Mutating a nanobody against a Nocardioides anti-sigma factor antagonist

The nanobody covers a patch of loops and helices on its target, an anti-sigma factor antagonist from Nocardioides, where charged side chains mingle with hydrophobic ones. Every structure and outcome here is a computational prediction, and none comes from an experiment.

Target, possibly one domain of the protein: MSIDMNGLTADVSTHGTQTVVALAGEIDLSNHVALRTALNDLIVGGSVDLVLDLTDVTFMDSTGLGAMIGTRRRVHAFQGSLAIVLTNDAILRVFEVTGLDKVFDLYDSRAAALRKPDTNLSQA

Starting nanobody: QVQLVESGGGLVQTGDSLRLSCAASGRSIIDYTMGWFRQAPGKERELVAAISSSGRRTYYADFAKGRFTISRDNAKNMLYLRMSSLKPEDTAVYYCAADLRISTDFTAEDYSYWGQGTQVTVSS

The two are predicted to dock like this:
């Protein structure tokens, strides 16, 4: 499922009990309300374990962080979870300068964020 | 989940080179951010070098810059630390560490999985 939000697109898919939201483009004042609404609609609909994949996000400002803070609060209210995937140093810097890198669970890859429940390499 | 076993430590002389290896099992390291830490007697465990899951980002403590190289071989499930121009102050137990989450300040608390350590002793 794909959603277009004025310079930002969201591709929503499921993986087990987790919902992956792959974002592409820029997150800023022009689309942060639409982004928050789309994420809230997923949570209200029962998708309370979210993975926000920011790999293709090229820019994010404080309004994007605000959307993510609100999403984190809401998934936690439903006893769910929020994981964030990012590989872009500029986007990581946005989290670092605000101290929010210590608040959110950040991952280098989607696979790390999904934390496969039964590893096929070996069983300990 | 992931299990880590270091090897390659030993007694060497000032100016020598040494390569430490960390063999991982239980899971592929491709999803893990990894690092080498060291601990001398009476001191806190400190970062030596860290590497992102993709290998695109590497970080070195000031004492390691120009002398040590972290690398990973995801196909062999191995992490390496090549140490050159060794000094008596490099004497320590060296630990391999891994986590699924990104670390931005590279403290030991950010890493969930640890090896047993390998002793490096550098004589004058």

Numbering is sequential along each chain, with no antibody scheme. Each round mutates the incumbent, the best binder so far, and is judged against it.

1. Problem: Suppose S53N, T104N and D105G are present. Is the nanobody predicted to become a poorer binder? Solution: Yes, a much poorer one. In the incumbent, binder S53 in CDR2 hydrogen-bonds to target D108, while in CDR3, T104 hydrogen-bonds to target D101 and D105 forms a salt bridge with target K102. Glycine cannot make that bridge, but the variant has no reliable pose to show which change matters.

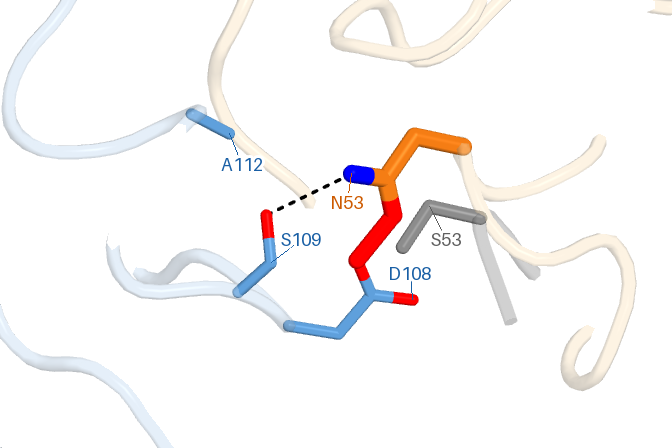
S53N near target D108, S109 and A112, with the old side chain gray, the new one orange and target residues blue. Here and below, any dashes link polar atoms that lie close in one sampled model; some don't hold up in repeat predictions, and the text doesn't count them.

2. Problem: Are G26T, R57L and D105N predicted to strengthen or weaken binding? Solution: To weaken it greatly. Binder G26 in CDR1 has no steady contact, but R57 in CDR2 bridges to target D89 and D108. The variant cannot be placed with confidence, plausibly because neutral replacements forfeit both this charge pairing and that of binder D105.

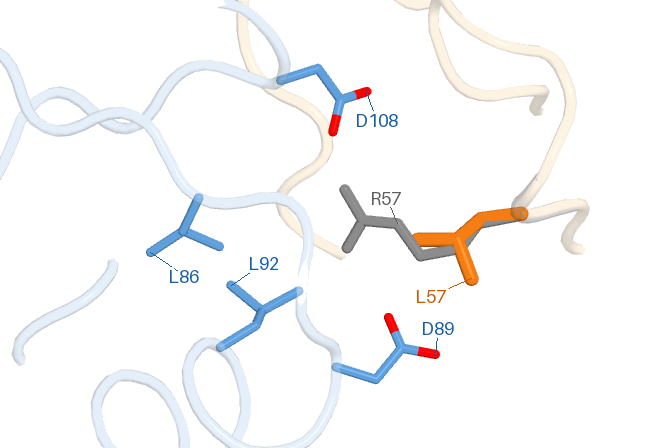
R57L laid onto the earlier pose, with target L86, D89, L92 and D108.

3. Problem: Is predicted binding enhanced by L100W and R101Y? Solution: No, it is sharply diminished. Both binder positions lie in CDR3 and rest against target Y107, with L100 also reaching target A112 and R115. Two aromatic rings may crowd this spot, though the new pose is too uncertain to tell.

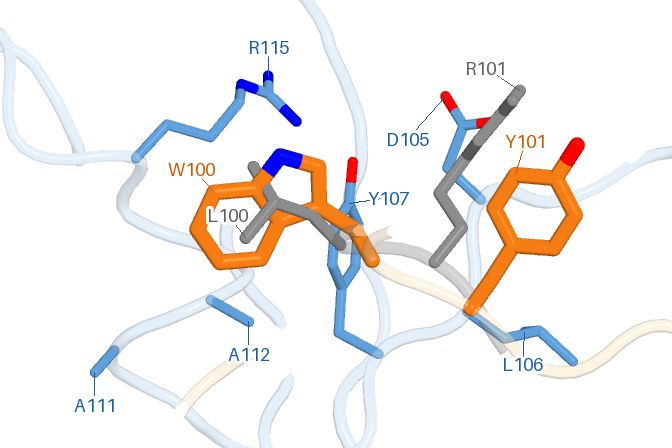
L100W and R101Y laid onto the earlier pose, with target Y107, A112 and R115.

4. Problem: With S53G and L100E, would the model expect a poorer binder? Solution: Yes, a poorer one. Binder G53 keeps the backbone hydrogen bond to target D108 but lacks serine's hydroxyl bond. Binder E100 touches only target Y107, and binder D31 loses target A112. A charged group probably suits this partly hydrophobic patch less well than leucine.

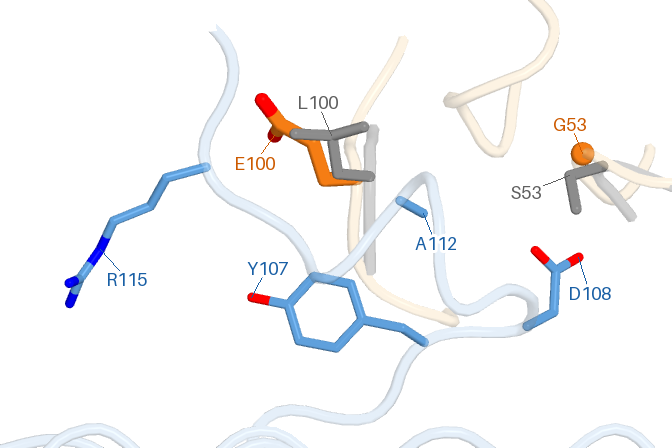
L100E and S53G with target Y107, D108, A112 and R115.

5. Problem: Do R27K and R101Y strengthen or weaken predicted binding? Solution: They weaken it severely, and no dependable pose emerges. Binder R27 in CDR1 only grazes the target around P117, and lysine preserves its charge. Suspicion therefore leans toward R101Y, which replaces a flexible, positive side chain beside target Y107.

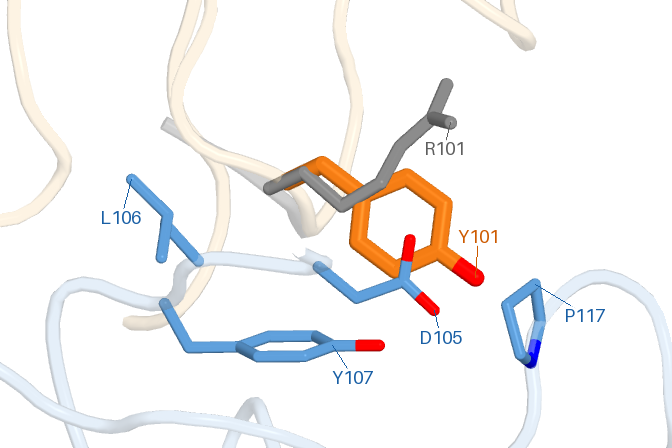
R101Y with target D105, L106, Y107 and P117.

6. Problem: Is computed binding enhanced by G26M, R27Y and L100M? Solution: No, it is diminished. The two CDR1 positions have little contact to lose, whereas methionine may fit against target Y107 and A112 less snugly than branched leucine. The variant's placement is uncertain, so this remains a guess.

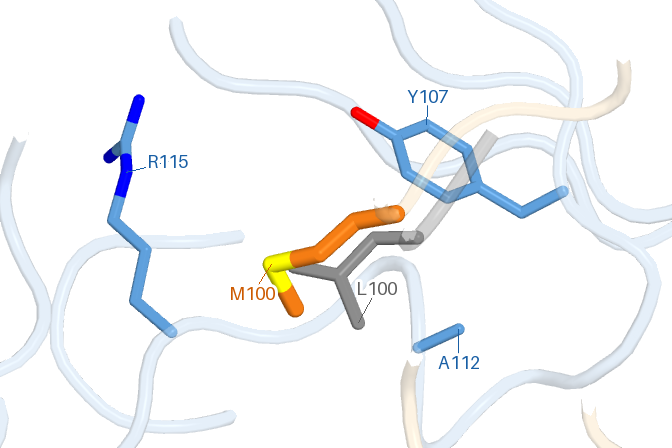
L100M with target Y107, A112 and R115.

7. Problem: Suppose the nanobody carries I102T and D110E. Is a poorer binder predicted? Solution: Yes, far poorer, with no trustworthy pose. Binder I102 in CDR3 makes a backbone-to-backbone hydrogen bond with target L106 and nestles against target L106, Y107 and D108. Smaller, polar threonine probably weakens that packing, while binder D110, also in CDR3, merely brushes target K102.

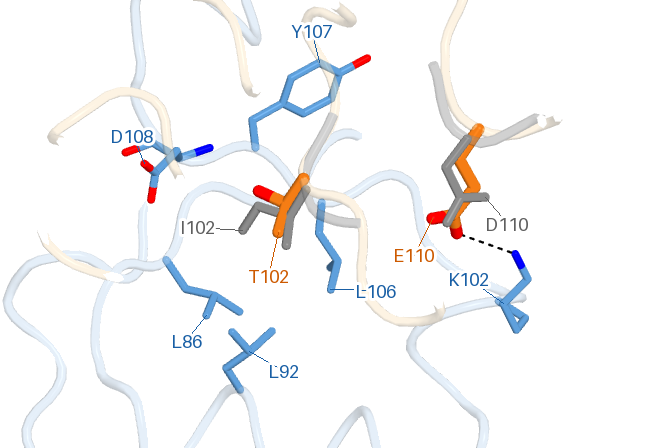
I102T and D110E with target K102, L106, Y107 and D108.

8. Problem: Are D31I and T104S expected to strengthen or weaken binding? Solution: To strengthen it, and this variant becomes the incumbent. Binder I31 in CDR1 meets target A111 and A112 as aspartate did, and their methyl groups plausibly prefer a hydrophobic neighbor. Binder S104 still touches target D101, though it loses the hydrogen bond and the contact with target E96. Binder S53 also packs less against target D108. Neither mutation can be credited separately.

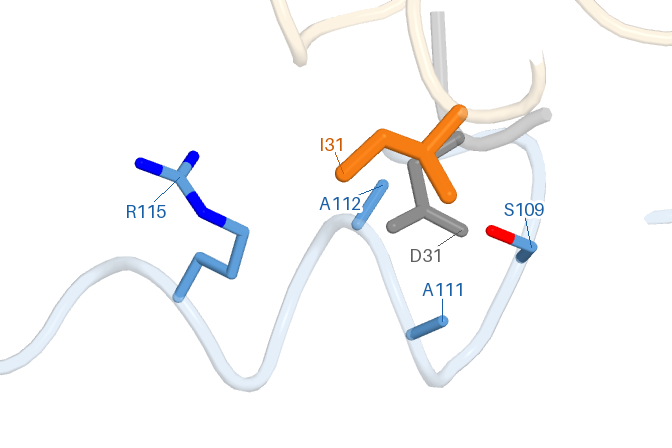
D31I with target S109, A111, A112 and R115.

9. Problem: Do L100M and I102E enhance predicted binding? Solution: No, they diminish it greatly. The modelled pose is unreliable, but both mutations disturb the binder's hydrophobic contact with target Y107. Glutamate also brings a negative charge near target D108, which may repel it.

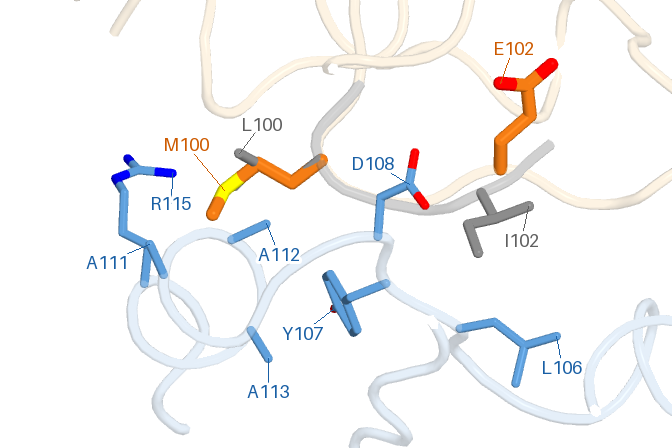
I102E and L100M laid onto the earlier pose, with target L106, Y107, D108 and A112.

10. Problem: Would S54A and D105R make a poorer binder in the model? Solution: Yes, a poorer one. The pose shifts, and binder A54 in CDR2 gains only a glancing touch on target D108. Binder R105 has no steady contact, probably because reversing the charge ends the attraction to target K102.

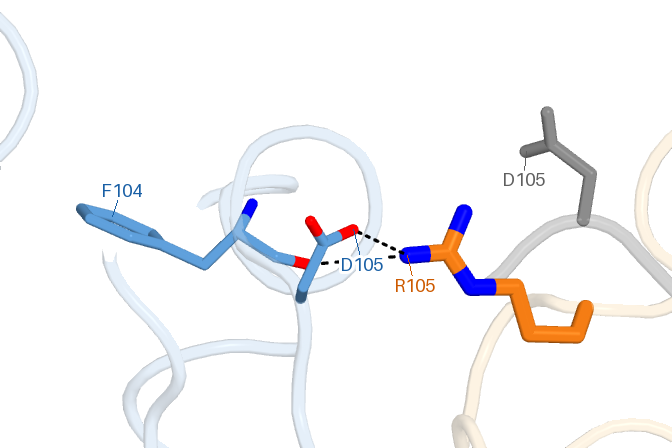
D105R with target F104 and D105, the old binder laid onto the new pose.

11. Problem: Are R56H and S104Y predicted to strengthen or weaken binding? Solution: To weaken it substantially. Binder position 56 in CDR2 gives up a faint contact with target T87. Binder Y104 lies against target D101 and K102, but the salt bridge from binder D105 to target K102 disappears, suggesting that the ring gets in its way.

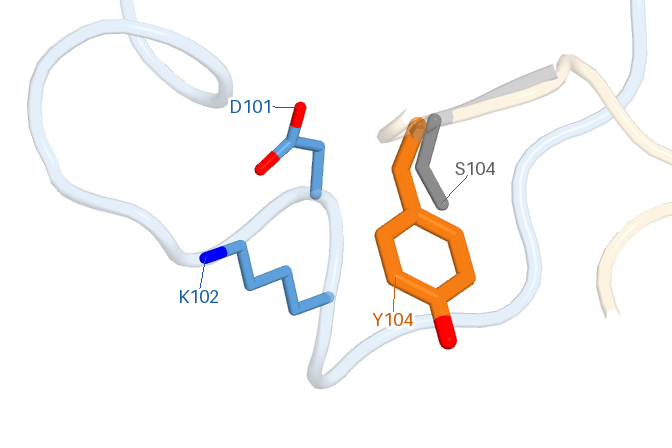
S104Y with target D101 and K102.

12. Problem: Is modelled binding enhanced by R27K, L100V and D105K? Solution: No, it is greatly diminished, and the pose is left unresolved. Binder R27 has no steady partner, but shorter valine may fall short of target Y107 and A112, and lysine at 105 would face the like charge of target K102.

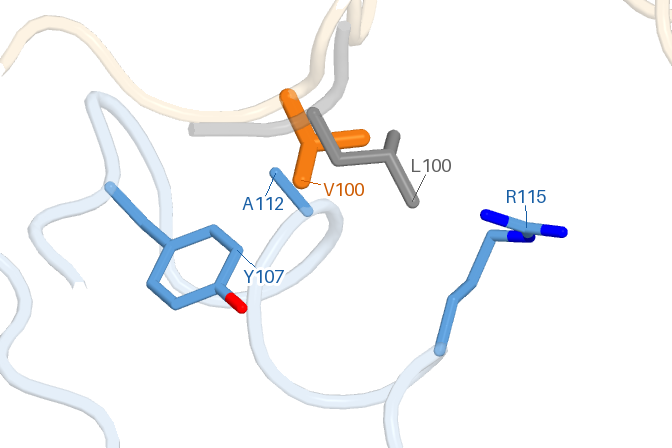
L100V laid onto the earlier pose, with target Y107, A112 and R115.

13. Problem: Suppose S52H, R101Y and I102K are introduced. Is a poorer binder expected? Solution: Yes, a much poorer one, with no convincing placement. Binder S52 in CDR2 just skims target D108. In this incumbent, binder R101 forms a salt bridge with target D105, which tyrosine cannot do, and lysine at 102 puts a charge where isoleucine packs against target L106 and Y107.

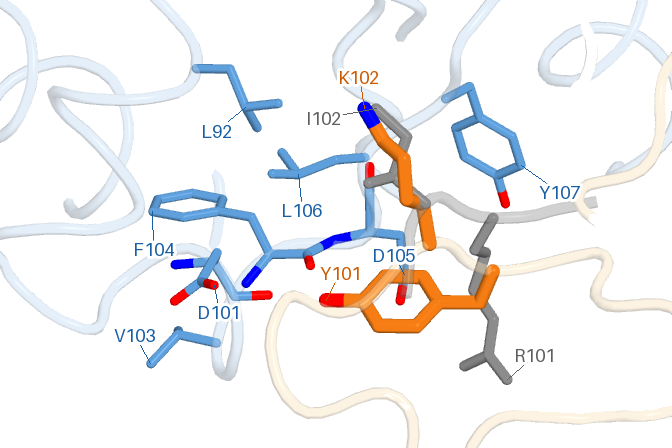
I102K and R101Y laid onto the earlier pose, with target D105, L106 and Y107.

14. Problem: Do S53K, S54R and S104Q strengthen or weaken computed binding? Solution: They weaken it greatly. Positive charges near target D108 might seem attractive, but lysine removes the binder hydroxyl that bonds to it, and glutamine adds bulk beside target D101. Crowding is plausible, though no firm pose confirms it.

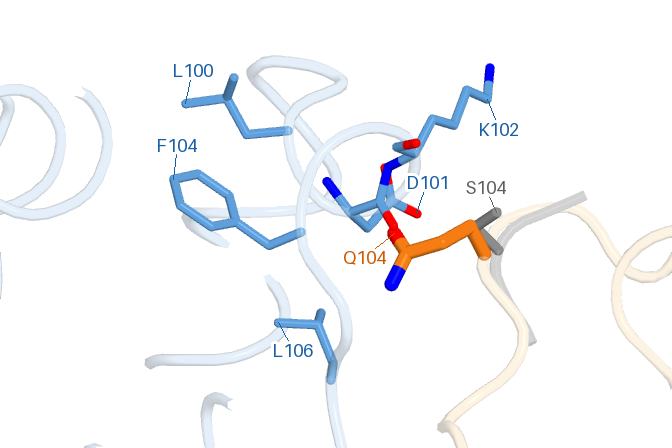
S104Q laid onto the earlier pose, with target D101, K102, F104 and L106.

15. Problem: Is predicted binding enhanced by T33S and F106Y? Solution: Yes, enhanced, and both mutations join the incumbent. Binder S33 in CDR1 now lightly touches target D108, and binder S53 regains its packing there, perhaps because dropping a methyl group makes room. Binder position 106 in CDR3 has no steady contact before or after, so its share is unclear.

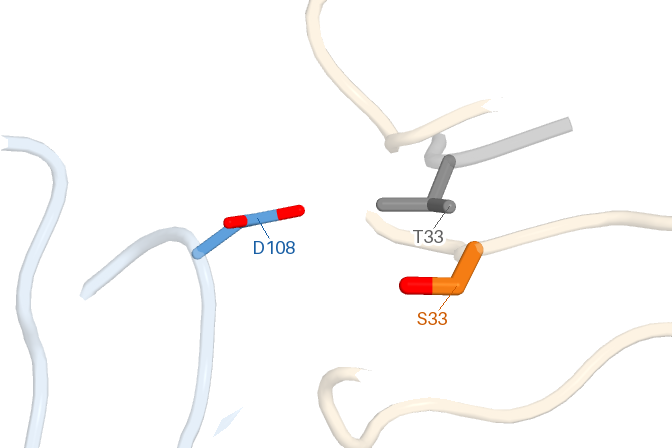
T33S with target D108.

16. Problem: With I30K and S53G, is the nanobody predicted to be a poorer binder? Solution: No, about as good as before, and the incumbent stays. Binder K30 in CDR1 brushes target L121 and S122, while binder G53 holds target D108 by its backbone alone. Either the hydroxyl is dispensable or lysine offsets its loss.

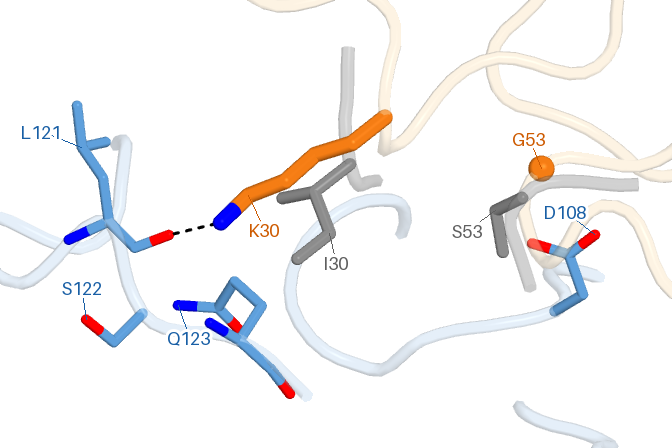
I30K and S53G with target D108, L121 and S122.

17. Problem: Are I30K, S103P and D110E expected to strengthen or weaken binding? Solution: To strengthen it, and all three are carried forward. None of these binder positions steadily touches the target before or after, and binder S53 loses its packing on target D108, so contacts do not explain the gain. Proline may stiffen CDR3 in a useful shape.

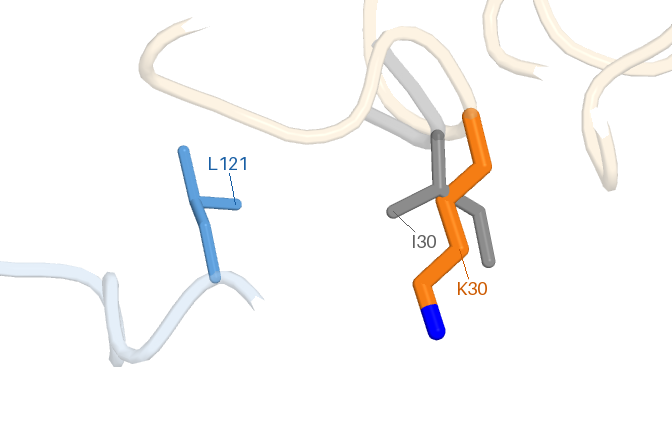
I30K with target L121.

18. Problem: Do I102L and S104R enhance modelled binding? Solution: No, they diminish it sharply. Binder L102 keeps isoleucine's backbone bond and packing partners, but binder R104 leaves target D101 and touches only the positive target K102. Binder I31 also loses target A111, and binder L100 loses target Y107. The bulky arginine is the likelier cause, though it is not tested alone.

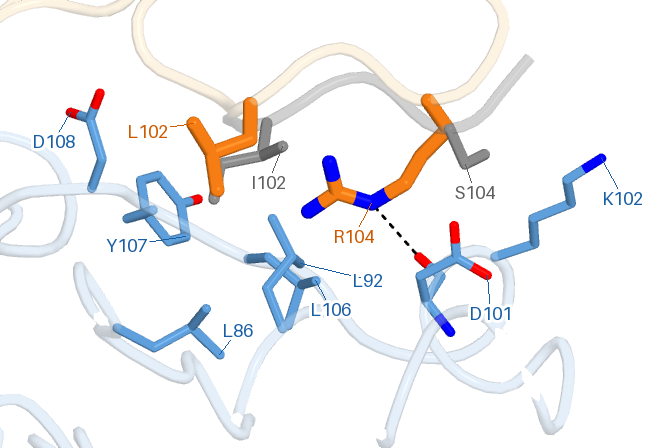
I102L and S104R with target D101, K102, L106, Y107 and D108.

The best design overall comes from round 17 and carries I30K, D31I, T33S, S103P, T104S, F106Y and D110E. It is predicted to bind far better than the starting nanobody, with a confidently modelled interface.

Final nanobody: QVQLVESGGGLVQTGDSLRLSCAASGRSIKIYSMGWFRQAPGKERELVAAISSSGRRTYYADFAKGRFTISRDNAKNMLYLRMSSLKPEDTAVYYCAADLRIPSDYTAEEYSYWGQGTQVTVSS

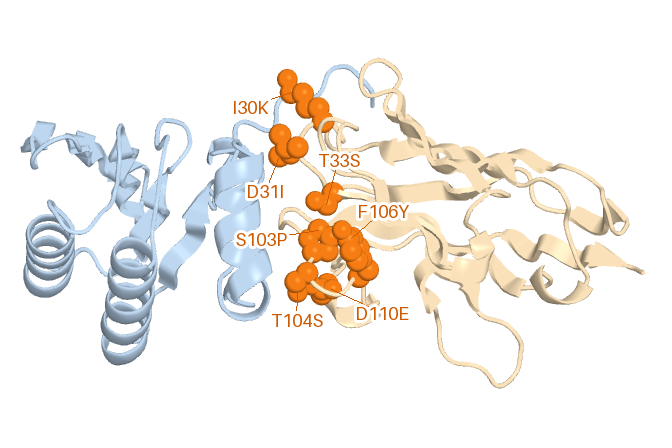
The final complex, with the target pale blue, the binder pale orange and side chains that differ from the start as orange spheres.

The predictions favor a hydrophobic core of binder I102, L100 and I31. I102 bonds by its backbone to target L106 and packs along target L106 to D108, L100 covers target Y107 and A112, and I31 covers target A111 and A112. Around this core they favor matched charges: binder R57 with target D89 and D108, binder D105 with target K102, and binder R101 beside target D105 and Y107. Binder positions 53 and 104 appear to need small side chains, and serine serves at both, facing target D108 and D101 respectively.

Since mutations always come in groups, each preference is an inference. The predictions argue against replacing binder L100, R101 or R57, putting polar or charged residues at binder position 102, adding bulk at 53 or 104, and removing or reversing the negative charge of binder D105.